Client: The target is an HTH iclR-type domain-containing protein: MTACHRNTQLSVQIRQILETVPESALPMTYQQLAEALALEPPRTIQRVALTLEELMREDAEQGRPFIAALVVSRQGEGLPAMGFFDLAVELERFPSDPAQYAEAYLAEFRQAMAQRG

The starting antibody Fv is: VH: QVQLVESGGGVVRPGRSLRLSCAASGFPLRYYAMNWVRQAPGKGLEWVAYIKKDGITKYYRDSVKGRFTISRDDSKNTLYLQMNSLRTEDTAVYYCAREAGGPGDDDDSPQRIDVWGLGTTVTVSS VL: DIVMTQSPLSLSVTPGEPASISCRSSQSLSETEELKYLDWYLQKPGHSPQLLIYLASRRASGVPDRFSGSGSGTEYTLKISRVEAEDVGVYYCMQDLQFPRTFGQGTKLEIK

Consultant: None of these binders has been made or tested; all structures and outcomes are predictions.

Client: Numbering sequentially along each chain, VH Pro103 rests against target Tyr30, Ile45 and Ala49. Would P103L make a stronger or weaker binder?

Consultant: Neither; predicted binding is comparable. Leucine touches target Ala49 and Leu50, apparently an even trade, so the start remains the reference.

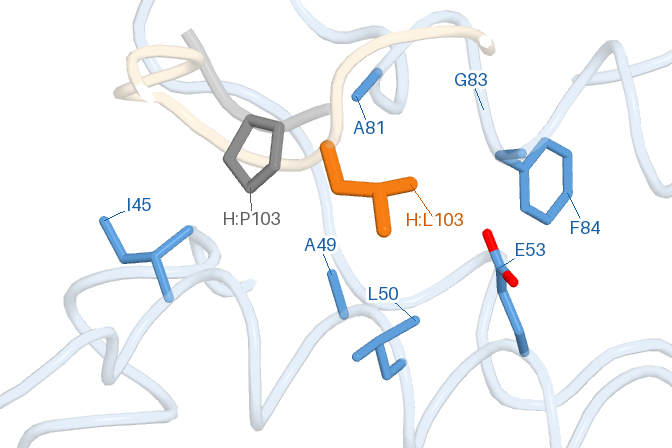
VH P103L near target Ile45, Ala49 and Leu50, with the old side chain gray, the new orange and the target blue. Throughout, dashed lines are the polar contacts of just the one model drawn; the discussion ignores those that don't recur across predictions.

Client: VL Glu31 salt-bridges target Arg43, which VL Tyr37 touches and hydrogen-bonds. What's the verdict on E31N with Y37S?

Consultant: Neutral, as modelled. Serine keeps a hydrogen bond and VL Leu35 gains contact with that arginine, perhaps offsetting the lost bridge.

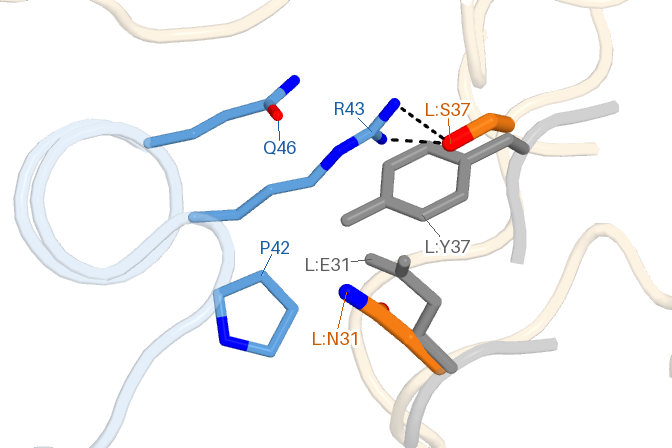
VL E31N and Y37S near target Pro42, Arg43 and Gln46.

Client: VH Asp105 contacts target Gln75, and VH Arg112 salt-bridges target Glu53. Does D105L with R112Q hurt binding?

Consultant: Yes, it hurts predicted binding, and no reliable pose emerges. Losing the charge pair may matter, but either replacement could be responsible.

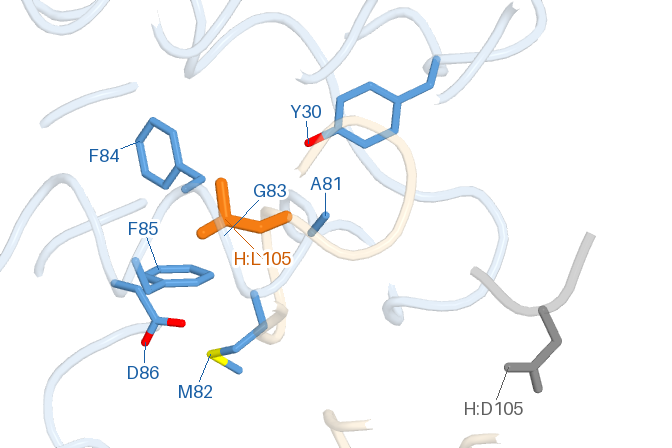
VH D105L, laid onto the reference pose, near target Tyr30, Met82 and Phe84.

Client: VH Pro28 grazes target Pro98, and VH Gly101 grazes target Gly83. Assess whether P28D with G101A damages binding.

Consultant: It doesn't; computed binding is stable. Alanine reaches target Met82, while aspartate finds no steady partner. VH Asp105 gains target Ser73 as VH Pro103 leaves target Tyr30 and Ile45, so the changes may cancel.

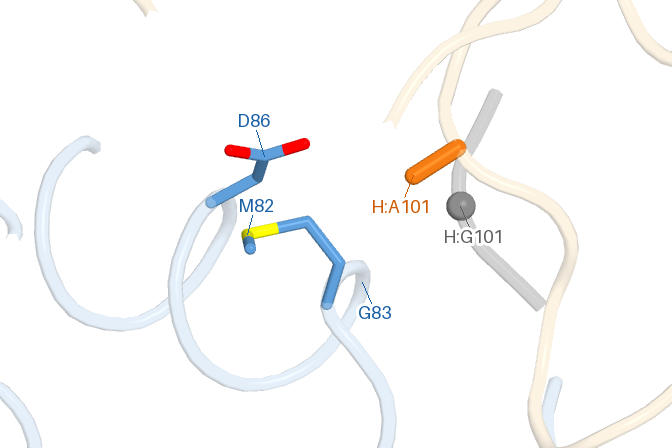
VH G101A near target Met82, Gly83 and Asp86.

Client: Does VH P28D alone, beside target Pro98, make the binder stickier?

Consultant: No, it is predicted to be less sticky, with no dependable pose to explain why. This suggests G101A compensates for it in the previous trial.

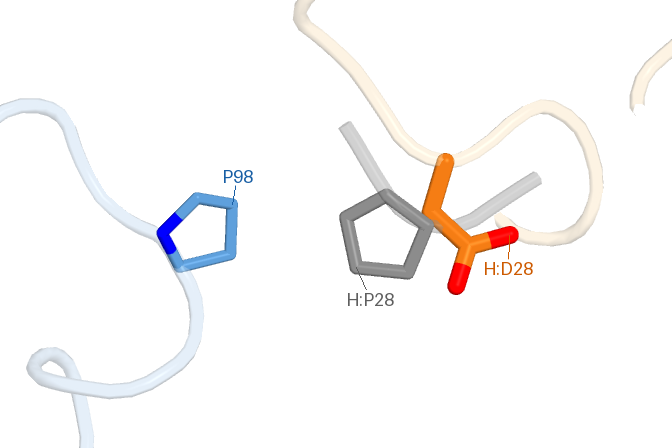
VH P28D near target Pro98.

Client: VH Gly26 also brushes target Pro98. Would G26Y bind more strongly or more weakly?

Consultant: More weakly, by prediction. The pose is uncertain; the loop may need glycine's small size or flexibility.

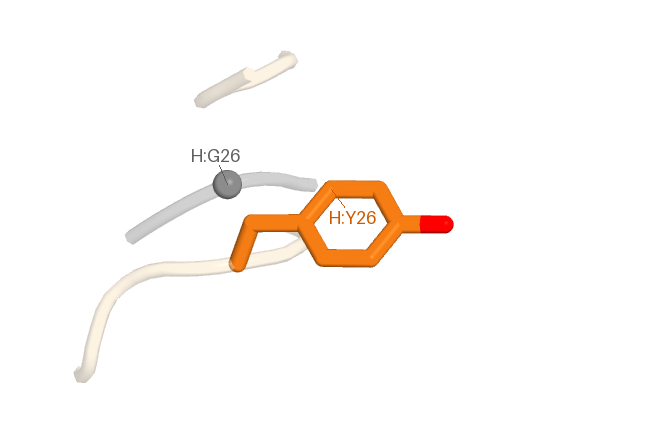
VH G26Y, with no target residue close enough to draw.

Client: VH Tyr32 touches target Met82 and hydrogen-bonds target Asp86, while VL Glu31 pairs with target Arg43. What's the verdict on VH Y32W with VL E31Y?

Consultant: Unfavourable, with weaker expected binding and no trustworthy pose. Tryptophan lacks tyrosine's hydroxyl, a plausible cause, though the replacements aren't separated.

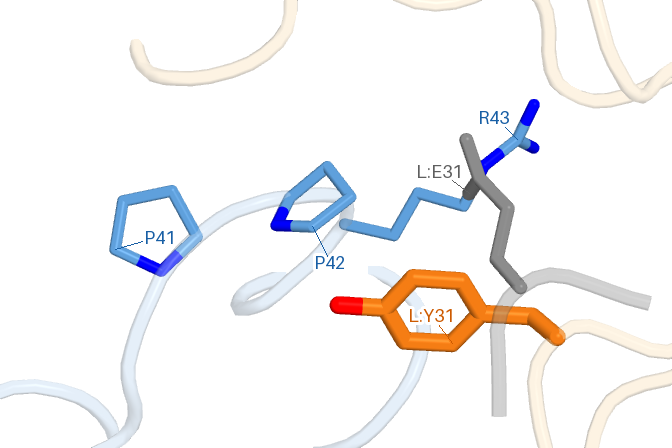
VL E31Y near target Pro41, Pro42 and Arg43.

Client: VH Tyr31 lies against target Met82, and VH Gln111 skims target Gln46. Does Y31S with Q111T hurt?

Consultant: Yes, modelled binding weakens. The placement is unclear, but serine may be too small to cover the methionine.

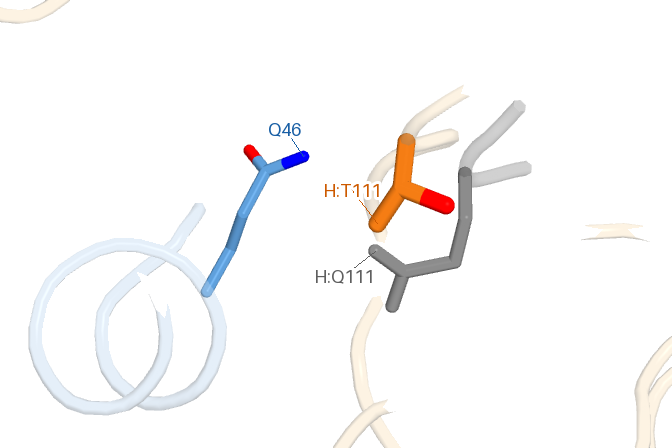
VH Q111T near target Gln46.

Client: VH Arg98 salt-bridges target Asp86, and VH Asp107 scarcely reaches target Gln46. Assess whether R98D with D107L damages binding.

Consultant: It does; predicted binding suffers, leaving no settled pose. Turning an attractive pair into neighbouring negative charges is a likely cost, although the leucine could contribute.

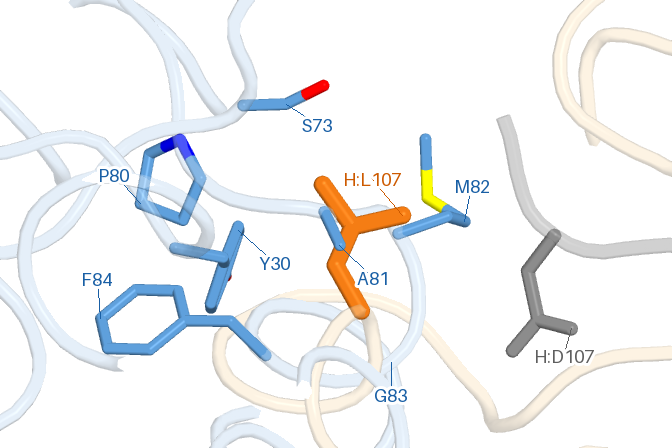
VH D107L, laid onto the reference pose, near target Tyr30, Ser73 and Met82.

Client: Does P28V, replacing the VH proline that grazes target Pro98, make the binder stickier?

Consultant: No, about equally sticky in the prediction. Valine makes no steady contact. The position seems to accept a nonpolar replacement more readily than aspartate.

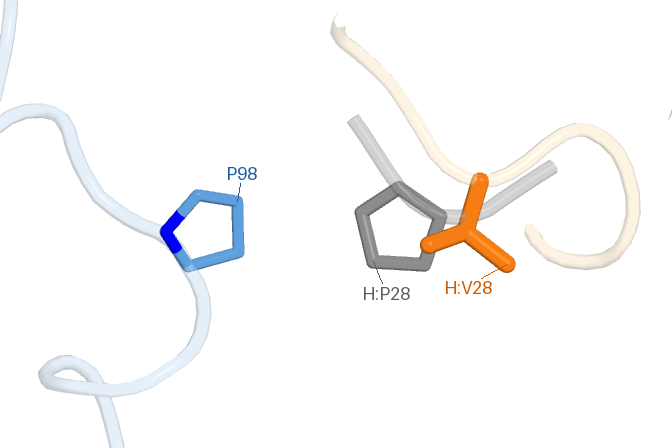
VH P28V near target Pro98.

Client: In CDR-H3, VH Gly101 and Gly102 lightly touch target Gly83 and Ala81, respectively. Would G101A with G102S be stronger or weaker?

Consultant: Far stronger, as predicted, and this becomes the reference. Alanine packs against target Met82, while serine only brushes target Ala81. VH Asp105 hydrogen-bonds target Ser73, and VH Asp114 no longer sits close to the like-charged target Asp86, though VH Pro103 loses some packing.

Replacing glycines may steady the loop. Alanine's earlier showing suggests it helps, but serine's share is not isolated.

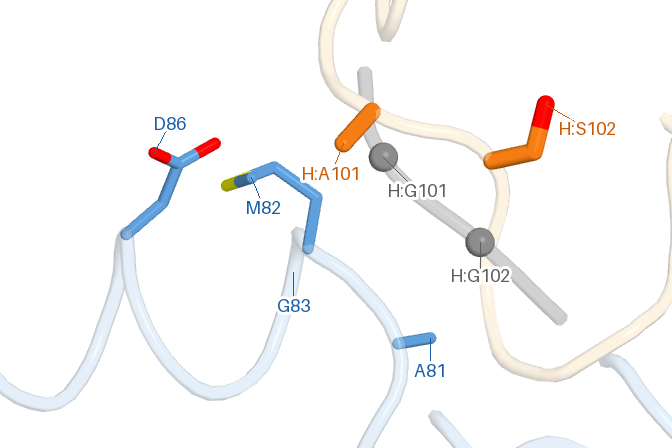
VH G101A and G102S near target Ala81, Met82 and Gly83.

Client: VL Glu31, in CDR-L1, touches and salt-bridges target Arg43. What's the verdict on E31P?

Consultant: Favourable: predicted binding improves, and the reference takes it on. Proline has no steady target contact, but VL Tyr37 now packs against target Gln46, and VL Arg58 salt-bridges target Glu53. Proline's restricted backbone may help by shaping the loop.

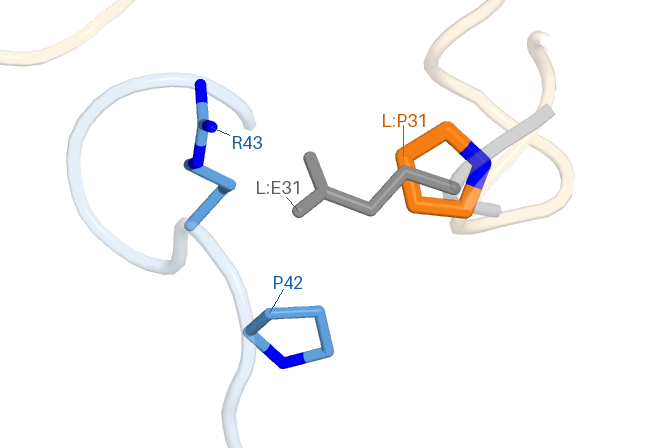
VL E31P near target Pro42 and Arg43.

Client: VH Tyr32 touches and hydrogen-bonds target Asp86, and VH Ala101 meets target Met82. Does Y32N with A101Y hurt?

Consultant: Yes, computed binding falls sharply. Asparagine has no steady contact. The new tyrosine still touches the methionine, but the pose shifts, breaking backbone hydrogen bonds from VH Ser102 to target Gly83 and VH Pro103 to target Tyr30. Crowding, the lost aspartate contact or both could explain it.

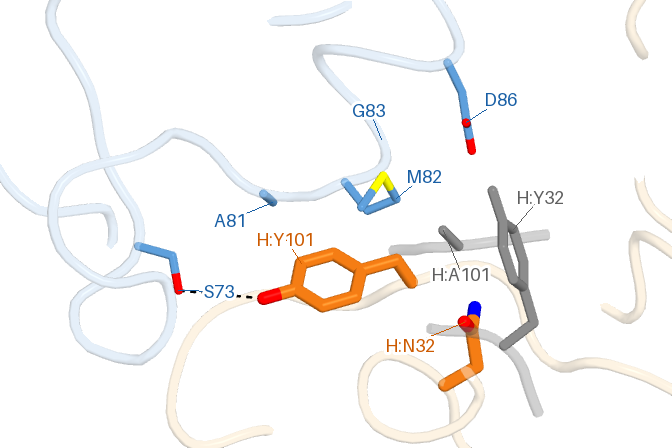
VH Y32N and A101Y near target Met82, Gly83 and Asp86.

Client: VH Pro103 now touches target Ala49, Glu53 and Gly83, and its backbone hydrogen-bonds target Tyr30. VL Asp96 has no steady contact. Assess whether VH P103L with VL D96S damages binding.

Consultant: It doesn't; modelled binding improves, and both enter the reference. Leucine keeps those contacts and adds target Phe84, a suitable hydrophobic partner. At target Glu53, a hydrogen bond from VL Tyr54 replaces the bridge from VL Arg58. Since P103L is neutral in the starting design, the gain may depend on the altered loop, on D96S or on both.

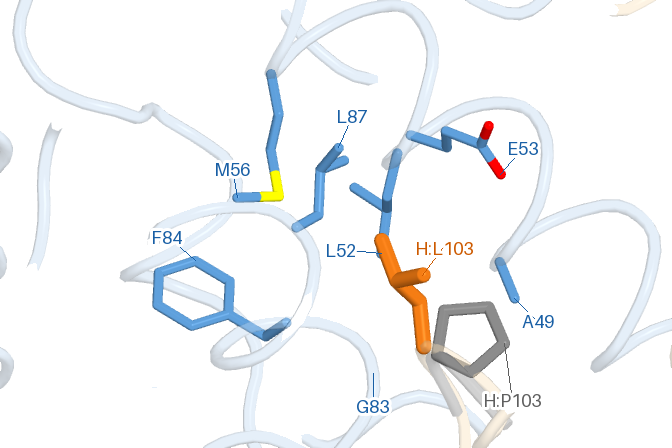
VH P103L near target Ala49, Glu53 and Phe84.

Client: VL Arg58 lies against target Leu50 and Glu54, salt-bridging the latter. Does R58G make the binder stickier?

Consultant: No, it is expected to be about equally sticky, so the reference stays. Glycine loses those contacts, while VL Thr32 meets target Arg47, possibly compensating.

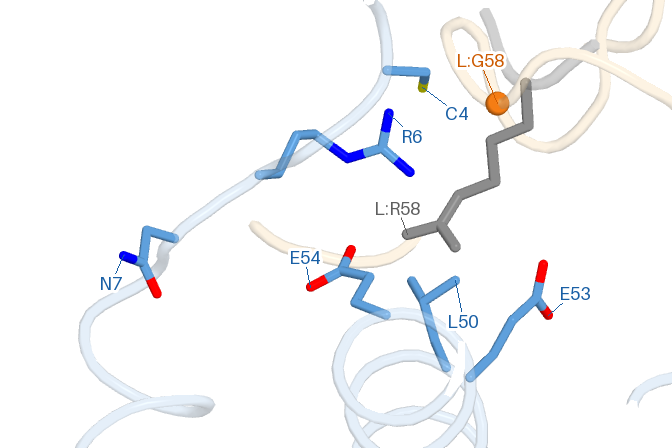
VL R58G near target Leu50, Glu53 and Glu54.

Client: VH Tyr32 touches target Met82 and hydrogen-bonds target Asp86; VL Tyr37 hydrogen-bonds target Arg43 and Gln46. Would Y32E with Y37H be stronger or weaker?

Consultant: Far weaker, by prediction. Glutamate puts a negative charge beside that aspartate, histidine only grazes the old partners, and VH Asp106, Asp108 and Ser109 lose contacts. Repulsion and lost hydrogen bonds probably both contribute.

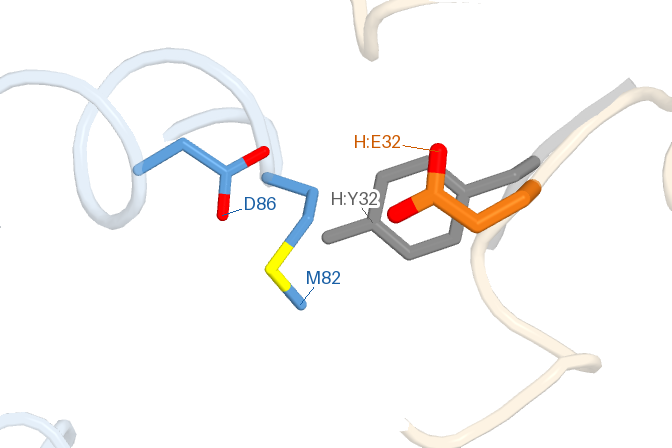
VH Y32E near target Met82 and Asp86.

Client: Which design ranks best overall?

Consultant: The one carrying VH G101A, G102S and P103L with VL E31P and D96S. It is predicted to bind far better than the start, with a confidently modelled interface.

Its sequence is: VH: QVQLVESGGGVVRPGRSLRLSCAASGFPLRYYAMNWVRQAPGKGLEWVAYIKKDGITKYYRDSVKGRFTISRDDSKNTLYLQMNSLRTEDTAVYYCAREAASLGDDDDSPQRIDVWGLGTTVTVSS VL: DIVMTQSPLSLSVTPGEPASISCRSSQSLSPTEELKYLDWYLQKPGHSPQLLIYLASRRASGVPDRFSGSGSGTEYTLKISRVEAEDVGVYYCMQSLQFPRTFGQGTKLEIK

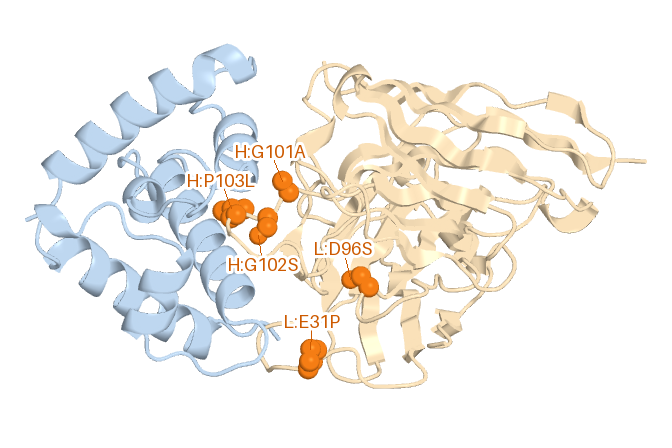
The whole final complex, with the target pale blue, the binder pale orange and side chains that differ from the start as orange spheres.

Client: What does this target want from a binder?

Consultant: The predictions favour covering target Met82 with VH Tyr31, Tyr32 and a small Ala101, with VH Tyr32 also hydrogen-bonding target Asp86. Alongside, VH Ser102 and Leu103 offer backbone hydrogen bonds, and the hydrophobic leucine reaches target Phe84. Target Arg43 and Gln46 take hydrogen bonds from CDR-H3 and VL Tyr37, while proline is preferred at VL position 31.

Salt bridges vary in value: those from VL Glu31 and Arg58 look dispensable, whereas VH Arg98 and Arg112 are safer kept. The predictions discourage aspartate at VH 28, tyrosine at VH 26, acids facing target Asp86 and bulk at VH 101. Those last two cautions, like the case for the VH arginines and tyrosines, rest on paired replacements.